# Substitutions in a helical minibinder against a hemerythrin domain-containing protein

The chemical problem at this site was how to cover exposed hydrocarbon with charge all around it. The target, a hemerythrin domain-containing protein from Nitriliruptoria, presented a mostly helical surface on which alanine, valine, leucine and tyrosine lay among basic side chains and acidic loops. A binder had to bury the nonpolar parts while giving nearby charges either a partner or access to water.

Target sequence: MELTGVPNAVESAKTRRAGMHQLLVELEEAIAAATPGREGAWREQVGASLNRLSGSFAHHVAATEAPDGLFDQVRRRAPRLDGRCRRLARDHRSIAEELAAALAALDGDVEEIRERVLATLARLARHRQLGADLVYEAYDVDLGGSD

Starting binder, 66 residues: SEEMSEEEREELKDRIADLMQLLLDIVSVAKKSGDEKAVEKLESFLEELKNNPTPETVQYIRDALR

Modelled complex:
């Protein structure tokens, strides 16, 4: 970092954001893999991916909900968005519960595990979109064409 | 921006949202470490994105964060 003592903070945030995206891709690939003759390996791989994603997601929750974290910064900038911050915080707990339930169900039916994990991934995708919308709204960004 | 297609506008919107979230995460860490100069600079980047939401601004800020 050329001007400040920020370089560790920048690298940490970049690494965390890139890491979660990669873990989502890895989990999607793991659950899609064929199981004939390799069901045990499949369960092990899916379980490992779910554990890594769960840890990464817990870190995301802690960072966004912390004092002076993303939600506090949004509320300070745009107090009218407090309700949306609270909704996203509730979504954090729901997603964490779904990840834990998927881990607890790893000994069950393969197709049932796939369906559960796919639903959780869809939930995460919607959550990430709502987070992007929140930040956009908080800063009232106006792209061209509507200037 | 004058004549961006709807698809181009959506892509820029996503790039801006991603960069803003990155900046907010870094502000949080800078505040915890008490680096007030870093906080001030990072918050100026957020205001610049609001005021000038262009691909050039996105690239400028990402370069400054290297």
């Amino acid at each position: 970092m050329e001007l400040t003592g920020v370089p560790n903070a920048v690298e940490s945030a970049k690494t965390r954001r890139a890491g979660m995206h990669q873990l989502l891709v890895e989990l999607e690939e793991a659950i899609a893999a064929a199981t004939p003759g390799r069901e045990g390996a499949w369960r092990e791989q899916v379980g490992a991916s779910l554990n890594r994603l769960s840890g990464s997601f817990a870190h995301h929750v802690a960072a966004t909900e912390a004092p002076d974290g993303l939600f506090d910064q949004v509320r300070r900038r745009a107090p009218r968005l407090d309700g949306r911050c609270r909704r996203l915080a509730r979504d954090h707990r729901s997603i964490a519960e779904e990840l834990a339930a998927a881990l607890a169900a790893l000994d069950g039916d393969v197709e049932e595990i796939r369906e559960r994990v796919l639903a959780t991934l869809a939930r995460l995708a919607r959550h990430r979109q709502l987070g992007a919308d929140l930040v956009y709204e908080a800063y009232d960004v106006d792209l061209g064409g509507s200037d | 921006s004058e004549e961006m297609s709807e698809e181009e506008r959506e892509e820029l919107k996503d790039r801006i949202a991603d960069l803003m979230q990155l900046l907010l995460d870094i502000v949080s860490v800078a505040k915890k470490s008490g680096d007030e100069k870093a906080v001030e600079k990072l918050e100026s980047f957020l205001e610049e994105l609001k005021n000038n939401p262009t691909p050039e601004t996105v690239q400028y800020i990402r370069d400054a964060l290297r």

Every complex described here was modeled, and every binding outcome is a prediction, with nothing measured. A script chose the substitutions and applied them to the parent, meaning the best design up to that point, against which each new design was judged. All substitutions were in the binder, which met the target mainly through its first helix.

## Design 1: Arg9Lys

Arg9, early in the first helix, rested against the target's Leu143. Replacing it with lysine was predicted to be neutral, and the parent was kept. Lys9 only grazed Leu143, which suggested that close packing here mattered little.

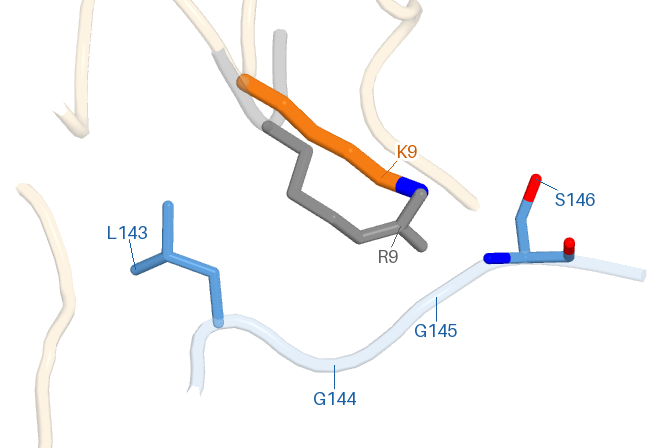
Arg9Lys near target Leu143, Gly144, Gly145 and Ser146, with the old side chain gray, the new one orange and target residues blue. Each close-up shows one of several predicted models, with close polar atoms joined by dashes; only those that persist from model to model count as bonds in the text.

## Design 2: Arg66Gln

The binder's C-terminal Arg66 made only glancing contact with target Glu2. With glutamine there, computed binding held level and the parent stayed. Gln66 brushed target Lys14 instead, so one marginal contact had replaced another.

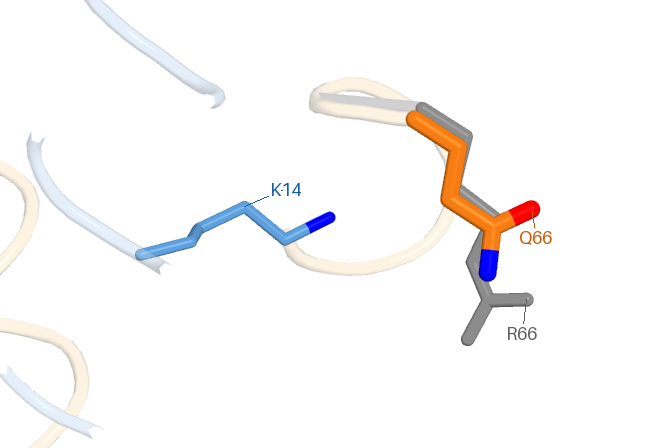
Arg66Gln shown with the target's Lys14.

## Design 3: Arg9Phe

This substitution put an aromatic ring in place of the arginine lying on target Leu143. Predicted affinity fell, and the design was dropped. Phe9 settled against target Gly145 rather than the leucine. A glycine-rich tail probably offered little burial for a rigid ring, whereas arginine or lysine could remain comfortably in water.

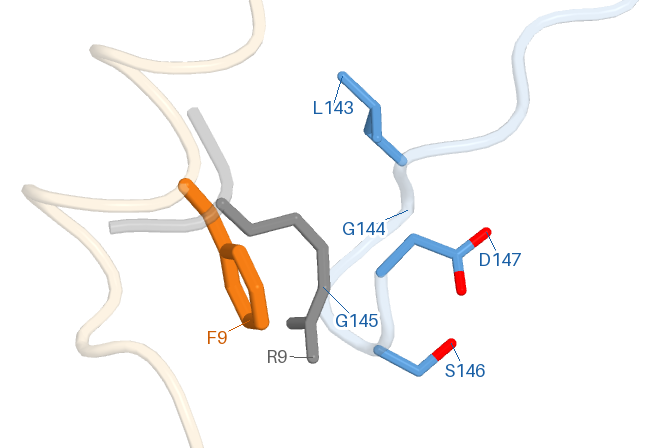
Arg9Phe beside the target stretch from Leu143 to Asp147.

## Design 4: Arg66Lys

Lysine preserved the charge of Arg66, the terminal residue that skimmed target Glu2. The predicted effect was neutral, leaving the parent in place. Like glutamine, Lys66 made only slight contact with target Lys14. The position seemed too peripheral for its charge to matter.

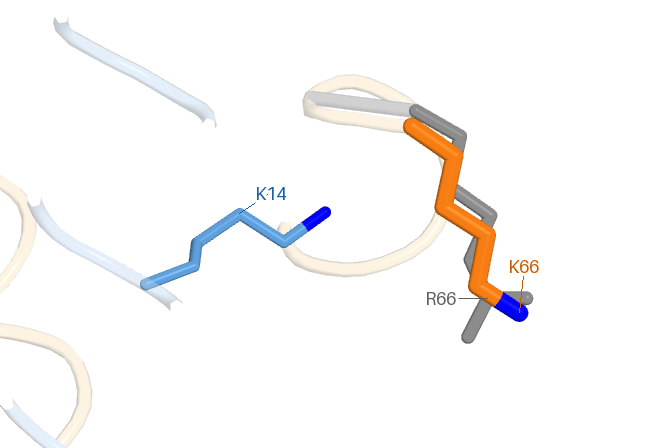
Arg66Lys alongside target Lys14.

## Design 5: Gln21Asn/Lys32Asp/Leu46Val

In the first helix, Gln21 lay against target Arg17, Leu70 and Val135, while Lys32 grazed Ala66 and Pro67. Leu46, in the second helix, leaned on target Tyr139. Computed binding went down sharply, and the design was discarded.

The model could not place this binder with confidence, so its contacts could not be read. Shortening two packing residues and bringing an aspartate near the target's acidic Asp68 loop were all plausible causes, but none was isolated.

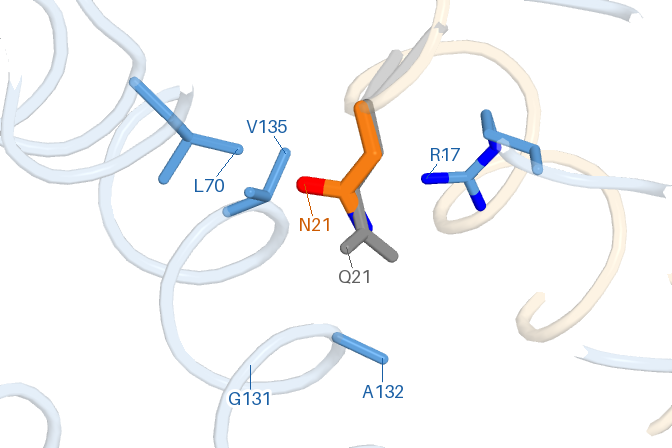
Gln21Asn, with the variant laid onto the earlier design's pose, among target Arg17, Leu70, Gly131, Ala132 and Val135.

## Design 6: Leu22Tyr

Leu22, midway along the first helix, fitted against target Ala13, Lys14 and Arg17. Tyrosine was predicted to be strongly deleterious and was not retained.

Tyr22 still met Ala13 and Lys14 and hydrogen-bonded to the backbone of target Val10, but it no longer packed against Arg17. Binder Asp35 also picked up contacts with target Thr4 and Gly5. These gains did not explain the outcome; perhaps the larger ring disturbed the seating of the helix.

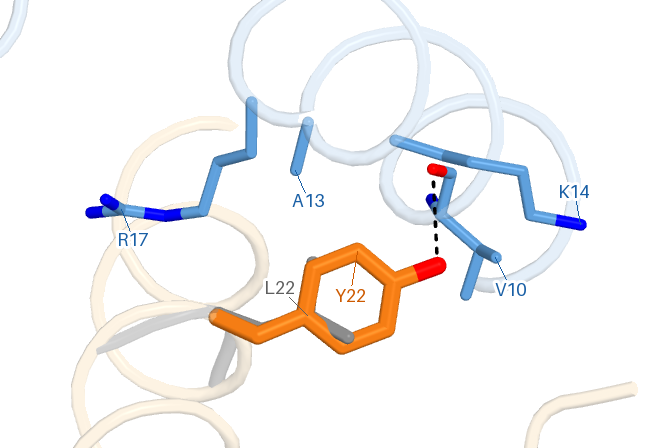
Leu22Tyr against target Val10, Ala13, Lys14 and Arg17.

## Design 7: Asp25Asn/Leu46Ile/Arg66Asn

Asp25, in the first helix, formed a salt bridge with target Arg16. Leu46 covered part of target Tyr139, and Arg66 just reached Glu2. Predicted affinity fell steeply, so the parent stood.

No reliable binding arrangement emerged. Neutralizing Asp25 was a natural suspect, though β-branched isoleucine could also have upset the helix or its packing at 46. Earlier results made position 66 the least likely cause.

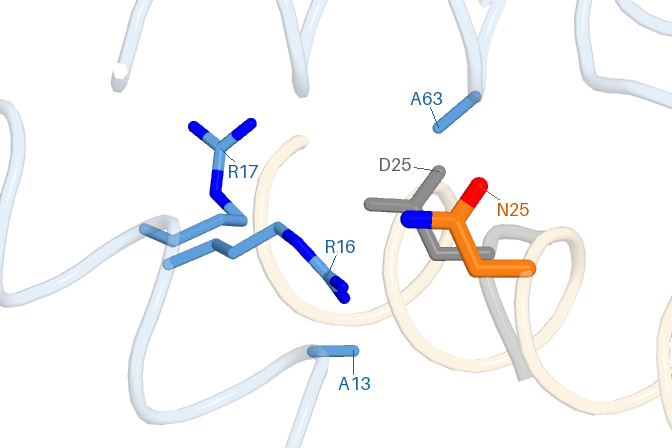
Asp25Asn with target Ala13, Arg16, Arg17 and Ala63.

## Design 8: Leu12Met

Leu12, in the first helix, made a hydrophobic contact with target Leu143. Methionine left computed binding essentially unchanged and was not adopted. Met12 kept the same partner, suggesting that either nonpolar shape would serve.

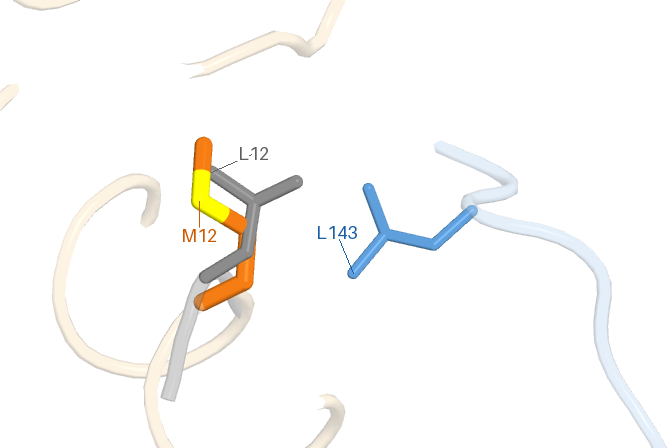
Leu12Met next to the target's Leu143.

## Design 9: Val29Glu

Val29, toward the end of the first helix, sat on target Ala9. With glutamate there, predicted affinity rose, and this design became the parent.

Glu29 kept the Ala9 contact and formed a salt bridge with target Arg16, while binder Asp25 lost its own bridge to that arginine. Glutamate probably suited the spot because its methylenes could cover the alanine while its carboxylate reached the positive charge.

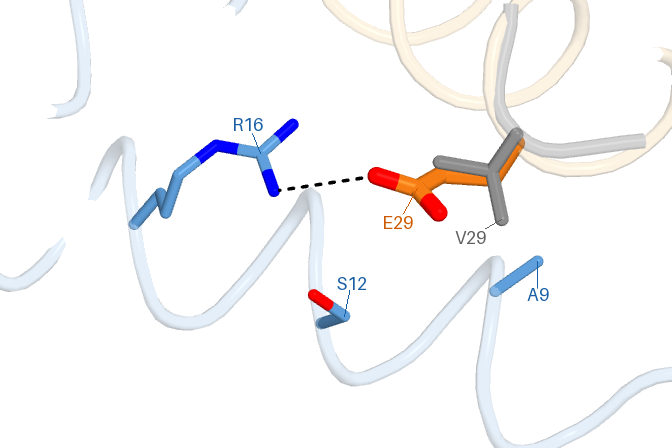
Val29Glu with target Ala9, Ser12 and Arg16.

## Design 10: Ile26Met

Ile26, also in the first helix, nestled against target Ala9 and Val10. Computed binding went down with methionine, so isoleucine stayed. Met26 touched the same residues, and binder Leu42 shifted from target Leu3 to Val6. The contacts gave no clear explanation, though a flexible chain may have fitted less snugly than a branched one.

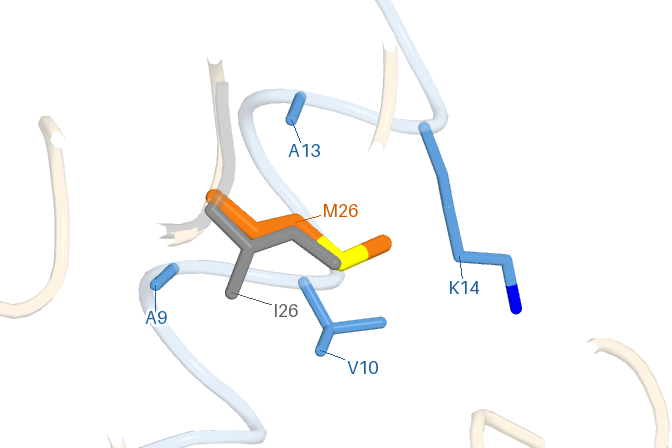
Ile26Met facing target Ala9, Val10, Ala13 and Lys14.

## Design 11: Ser28Asn/Lys31Arg/Arg66Ser

Two of these residues, both in the first helix, held the target's Asp68. Ser28 hydrogen-bonded to its backbone, and Lys31 packed against it and formed a salt bridge, despite lying near target Arg76. Arg66 now grazed target Thr4. The combination was predicted to be highly deleterious and was set aside.

Asn28 made only faint contacts, and Arg31 lost Asp68 while remaining close to the like charge of Arg76. Binder Val27 also came off target Gln73, and Ser66 merely brushed Lys14. Releasing the Asp68 loop was the likely cost, although it could not be assigned to one substitution.

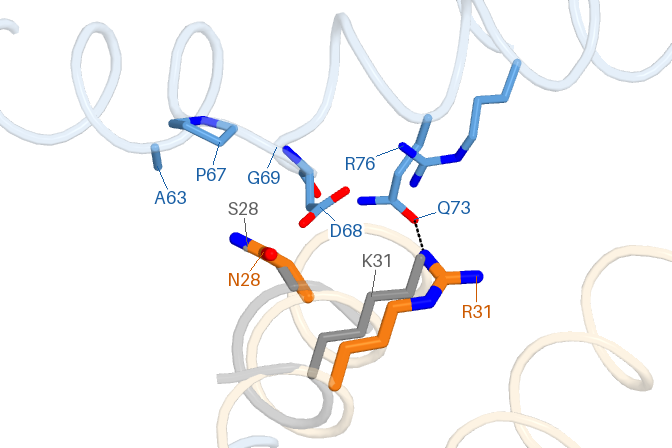
Ser28Asn and Lys31Arg near target Ala63, Pro67, Asp68, Gly69, Gln73 and Arg76.

## Design 12: Arg9Lys/Gln21Met/Ser33Glu

In the parent's first helix, Arg9 lay on target Leu143, Gln21 packed against Val135, and Ser33 had no consistent partner. Computed binding went up, and all three substitutions were carried forward.

Met21 spread across target Gly131, Ala132 and Val135. Lys9 skimmed Leu143 and Gly144, and Glu33 lightly touched Gly5, Asn8 and Ala9. Elsewhere, binder Asp25 regained its bridge to target Arg16, Glu29 packed on Ser12, and Lys50 hydrogen-bonded to the Tyr139 backbone, while Leu22 lost contact with Lys14.

Methionine on a nonpolar patch was an attractive explanation, especially since Arg9Lys alone had been neutral. Its contribution was never separated from that of Glu33, however.

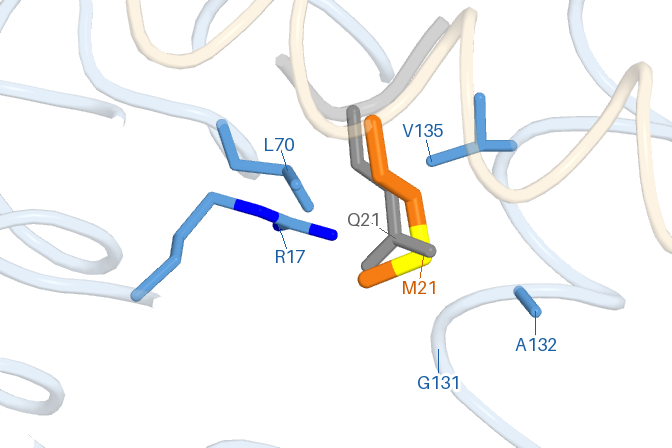
Gln21Met among target Arg17, Leu70, Gly131, Ala132 and Val135.

## Design 13: Asp14Gln

Asp14, in the first helix, scarcely reached target Gln129. Glutamine was predicted to be beneficial, and the design took over as parent.

Gln14 hydrogen-bonded to Gln129. Binder Leu65 also gained packing on target Val10, while Glu29 lost its Ser12 contact. The extra methylene probably supplied the needed reach, and removing a negative charge from the vicinity of target Asp133 may have helped.

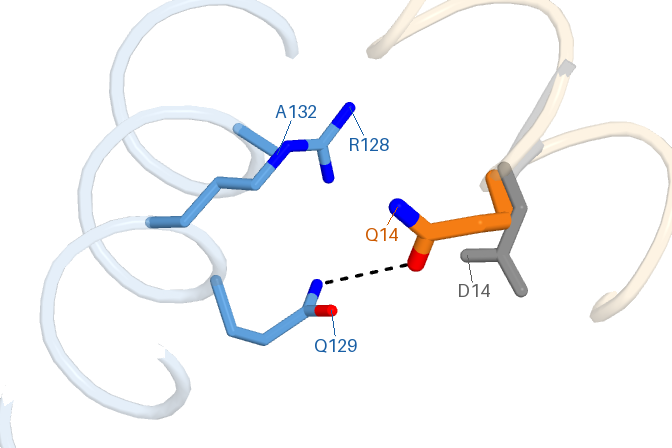
Asp14Gln with target Arg128, Gln129 and Ala132.

## Design 14: Asp18Glu

Asp18 of the first helix had bridged to target Arg17 in the starting complex, but by now only grazed Arg17 and Ala132. Predicted affinity stayed about the same with glutamate, and the parent was kept. Glu18 remained marginal to Arg17, and binder Met21 lost contact with target Gly131. Extra length evidently bought no firm ion pair.

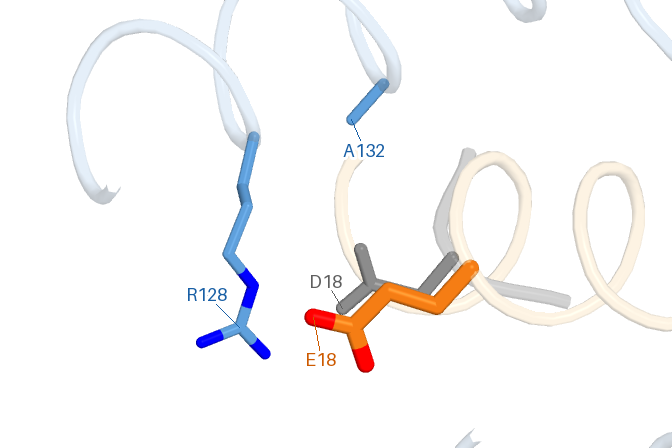
Asp18Glu near target Arg128 and Ala132.

## Design 15: Phe45Tyr/Lys50Tyr/Leu65Ile

In the second helix, Phe45 had no lasting target contact, while Lys50 hydrogen-bonded to the backbone of target Tyr139 and Asp140. Leu65, in the third helix, packed on target Val10 and bonded through its backbone to Lys14. Predicted affinity fell, and none of the three was kept.

Tyr45 stayed clear of the target, and Tyr50 exchanged the hydrogen bonds for packing on the same residues. Ile65 lost Val10 but kept the Lys14 bond, which the backbone of binder Arg66 joined. The losses at 50 or 65 could have been responsible, as could an internal effect of Tyr45.

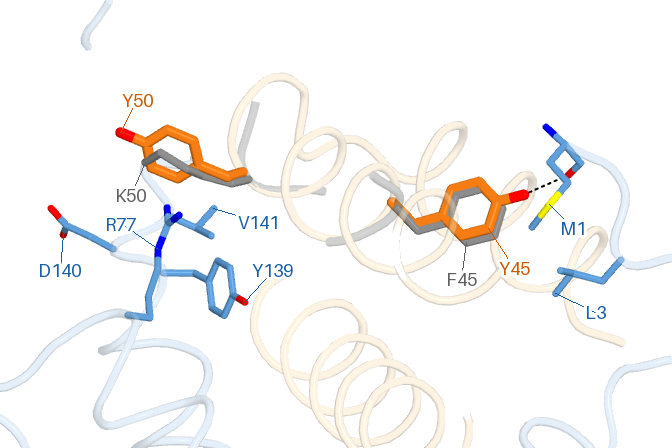
Lys50Tyr and Phe45Tyr with target Met1, Leu3, Arg77, Tyr139, Asp140 and Val141.

## Design 16: Glu47Asn

Glu47, in the second helix, formed a salt bridge with target Arg77. The change to asparagine was predicted to be neutral, so the parent remained. Asn47 was left with only a light touch on Arg77. The ion pair was probably exposed enough that water could compensate for its loss.

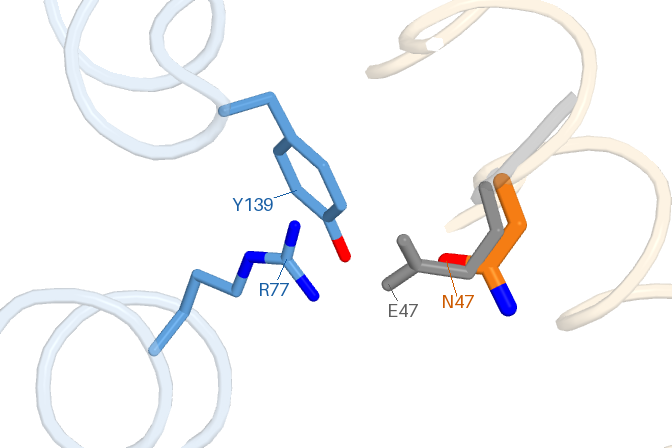
Glu47Asn beside target Arg77 and Tyr139.

## Design 17: Ala17Asp

The binder's Ala17, in the first helix, tucked its methyl group against target Ala132 and Tyr136. With aspartate, computed binding went down by a wide margin, and alanine was retained.

Asp17 kept those neighbors but sat close to the like charge of target Asp133. Binder Lys13 gained a salt bridge to Asp133, yet Gln14 lost its bond to Gln129, and Lys50 traded its hydrogen bonds for simple packing. A carboxylate pressed onto a nonpolar surface beside another acid probably paid for both desolvation and repulsion.

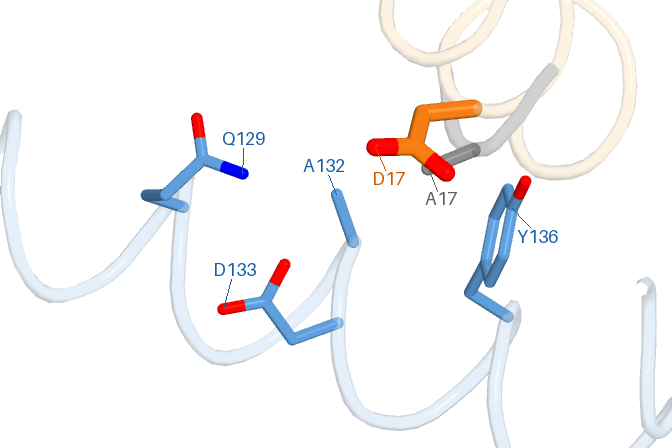
Ala17Asp against target Gln129, Ala132, Asp133 and Tyr136.

## Design 18: Glu29Lys

This substitution reversed the charge of Glu29, which lay on target Ala9 and paired with Arg16. Predicted affinity fell heavily, and the parent stood.

Lys29 still packed on Ala9 but had no salt bridge. Binder Lys13 gained contact with target Leu143, while the binder's Gln14, Asp25 and Ile26 lost their links to Gln129, Arg17 and Ala9, respectively. Valine, glutamate and lysine had all covered Ala9, so charge near Arg16 was the likely difference: negative helped and positive hurt.

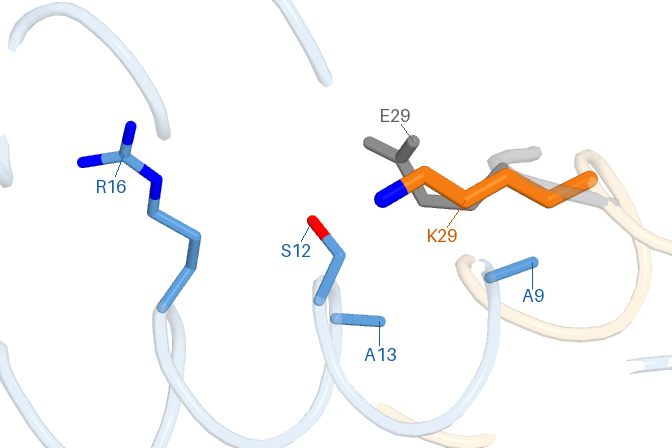
Glu29Lys with target Ala9, Ser12, Ala13 and Arg16.

## The resulting binder

Design 13 was the best overall, carrying Arg9Lys/Asp14Gln/Gln21Met/Val29Glu/Ser33Glu. Its predicted affinity was far above that of the starting binder, and its interface was modeled with confidence.

Final sequence: SEEMSEEEKEELKQRIADLMMLLLDIVSEAKKEGDEKAVEKLESFLEELKNNPTPETVQYIRDALR

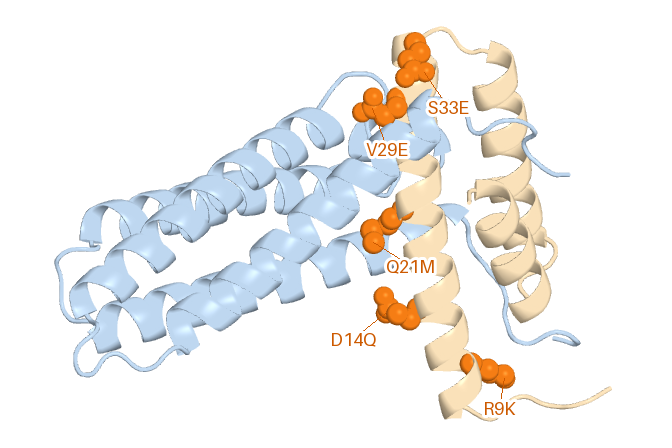
The whole final complex, with the target pale blue, the binder pale orange and the side chains that differ from the start as orange spheres.

## What the predictions favored at this site

The favored binder had a nonpolar face on its first helix. Ile16, Ala17, Met20, Met21 and Leu24 covered the target surface around Ala132, Val135, Tyr136, Tyr139 and Val141, supported by Leu46 and Pro53. Binder Leu22 and Ile26 met the target's N-terminal helix. The predictions preferred alanine to an acid at 17, leucine to tyrosine at 22, and isoleucine to methionine at 26. Positions 16, 20, 24 and 53 were never varied, so their importance rested on contacts alone.

Around that face, the predictions favored matched polar groups. The clearest cases were glutamate at binder position 29 for target Arg16 and glutamine at 14 for target Gln129. Evidence from combined substitutions also supported Met21 and Glu33, along with keeping Asp25 for the target's Arg16 and Arg17, Ser28 and Lys31 for Asp68, and Lys50 for the Tyr139 and Asp140 backbone.

Binder positions 9, 12, 18, 47 and 66 tolerated modest changes, although phenylalanine at 9 was disfavored. The single substitutions most costly to predicted binding placed a positive charge beside target Arg16, a negative charge beside target Asp133, or a bulky ring at binder position 22.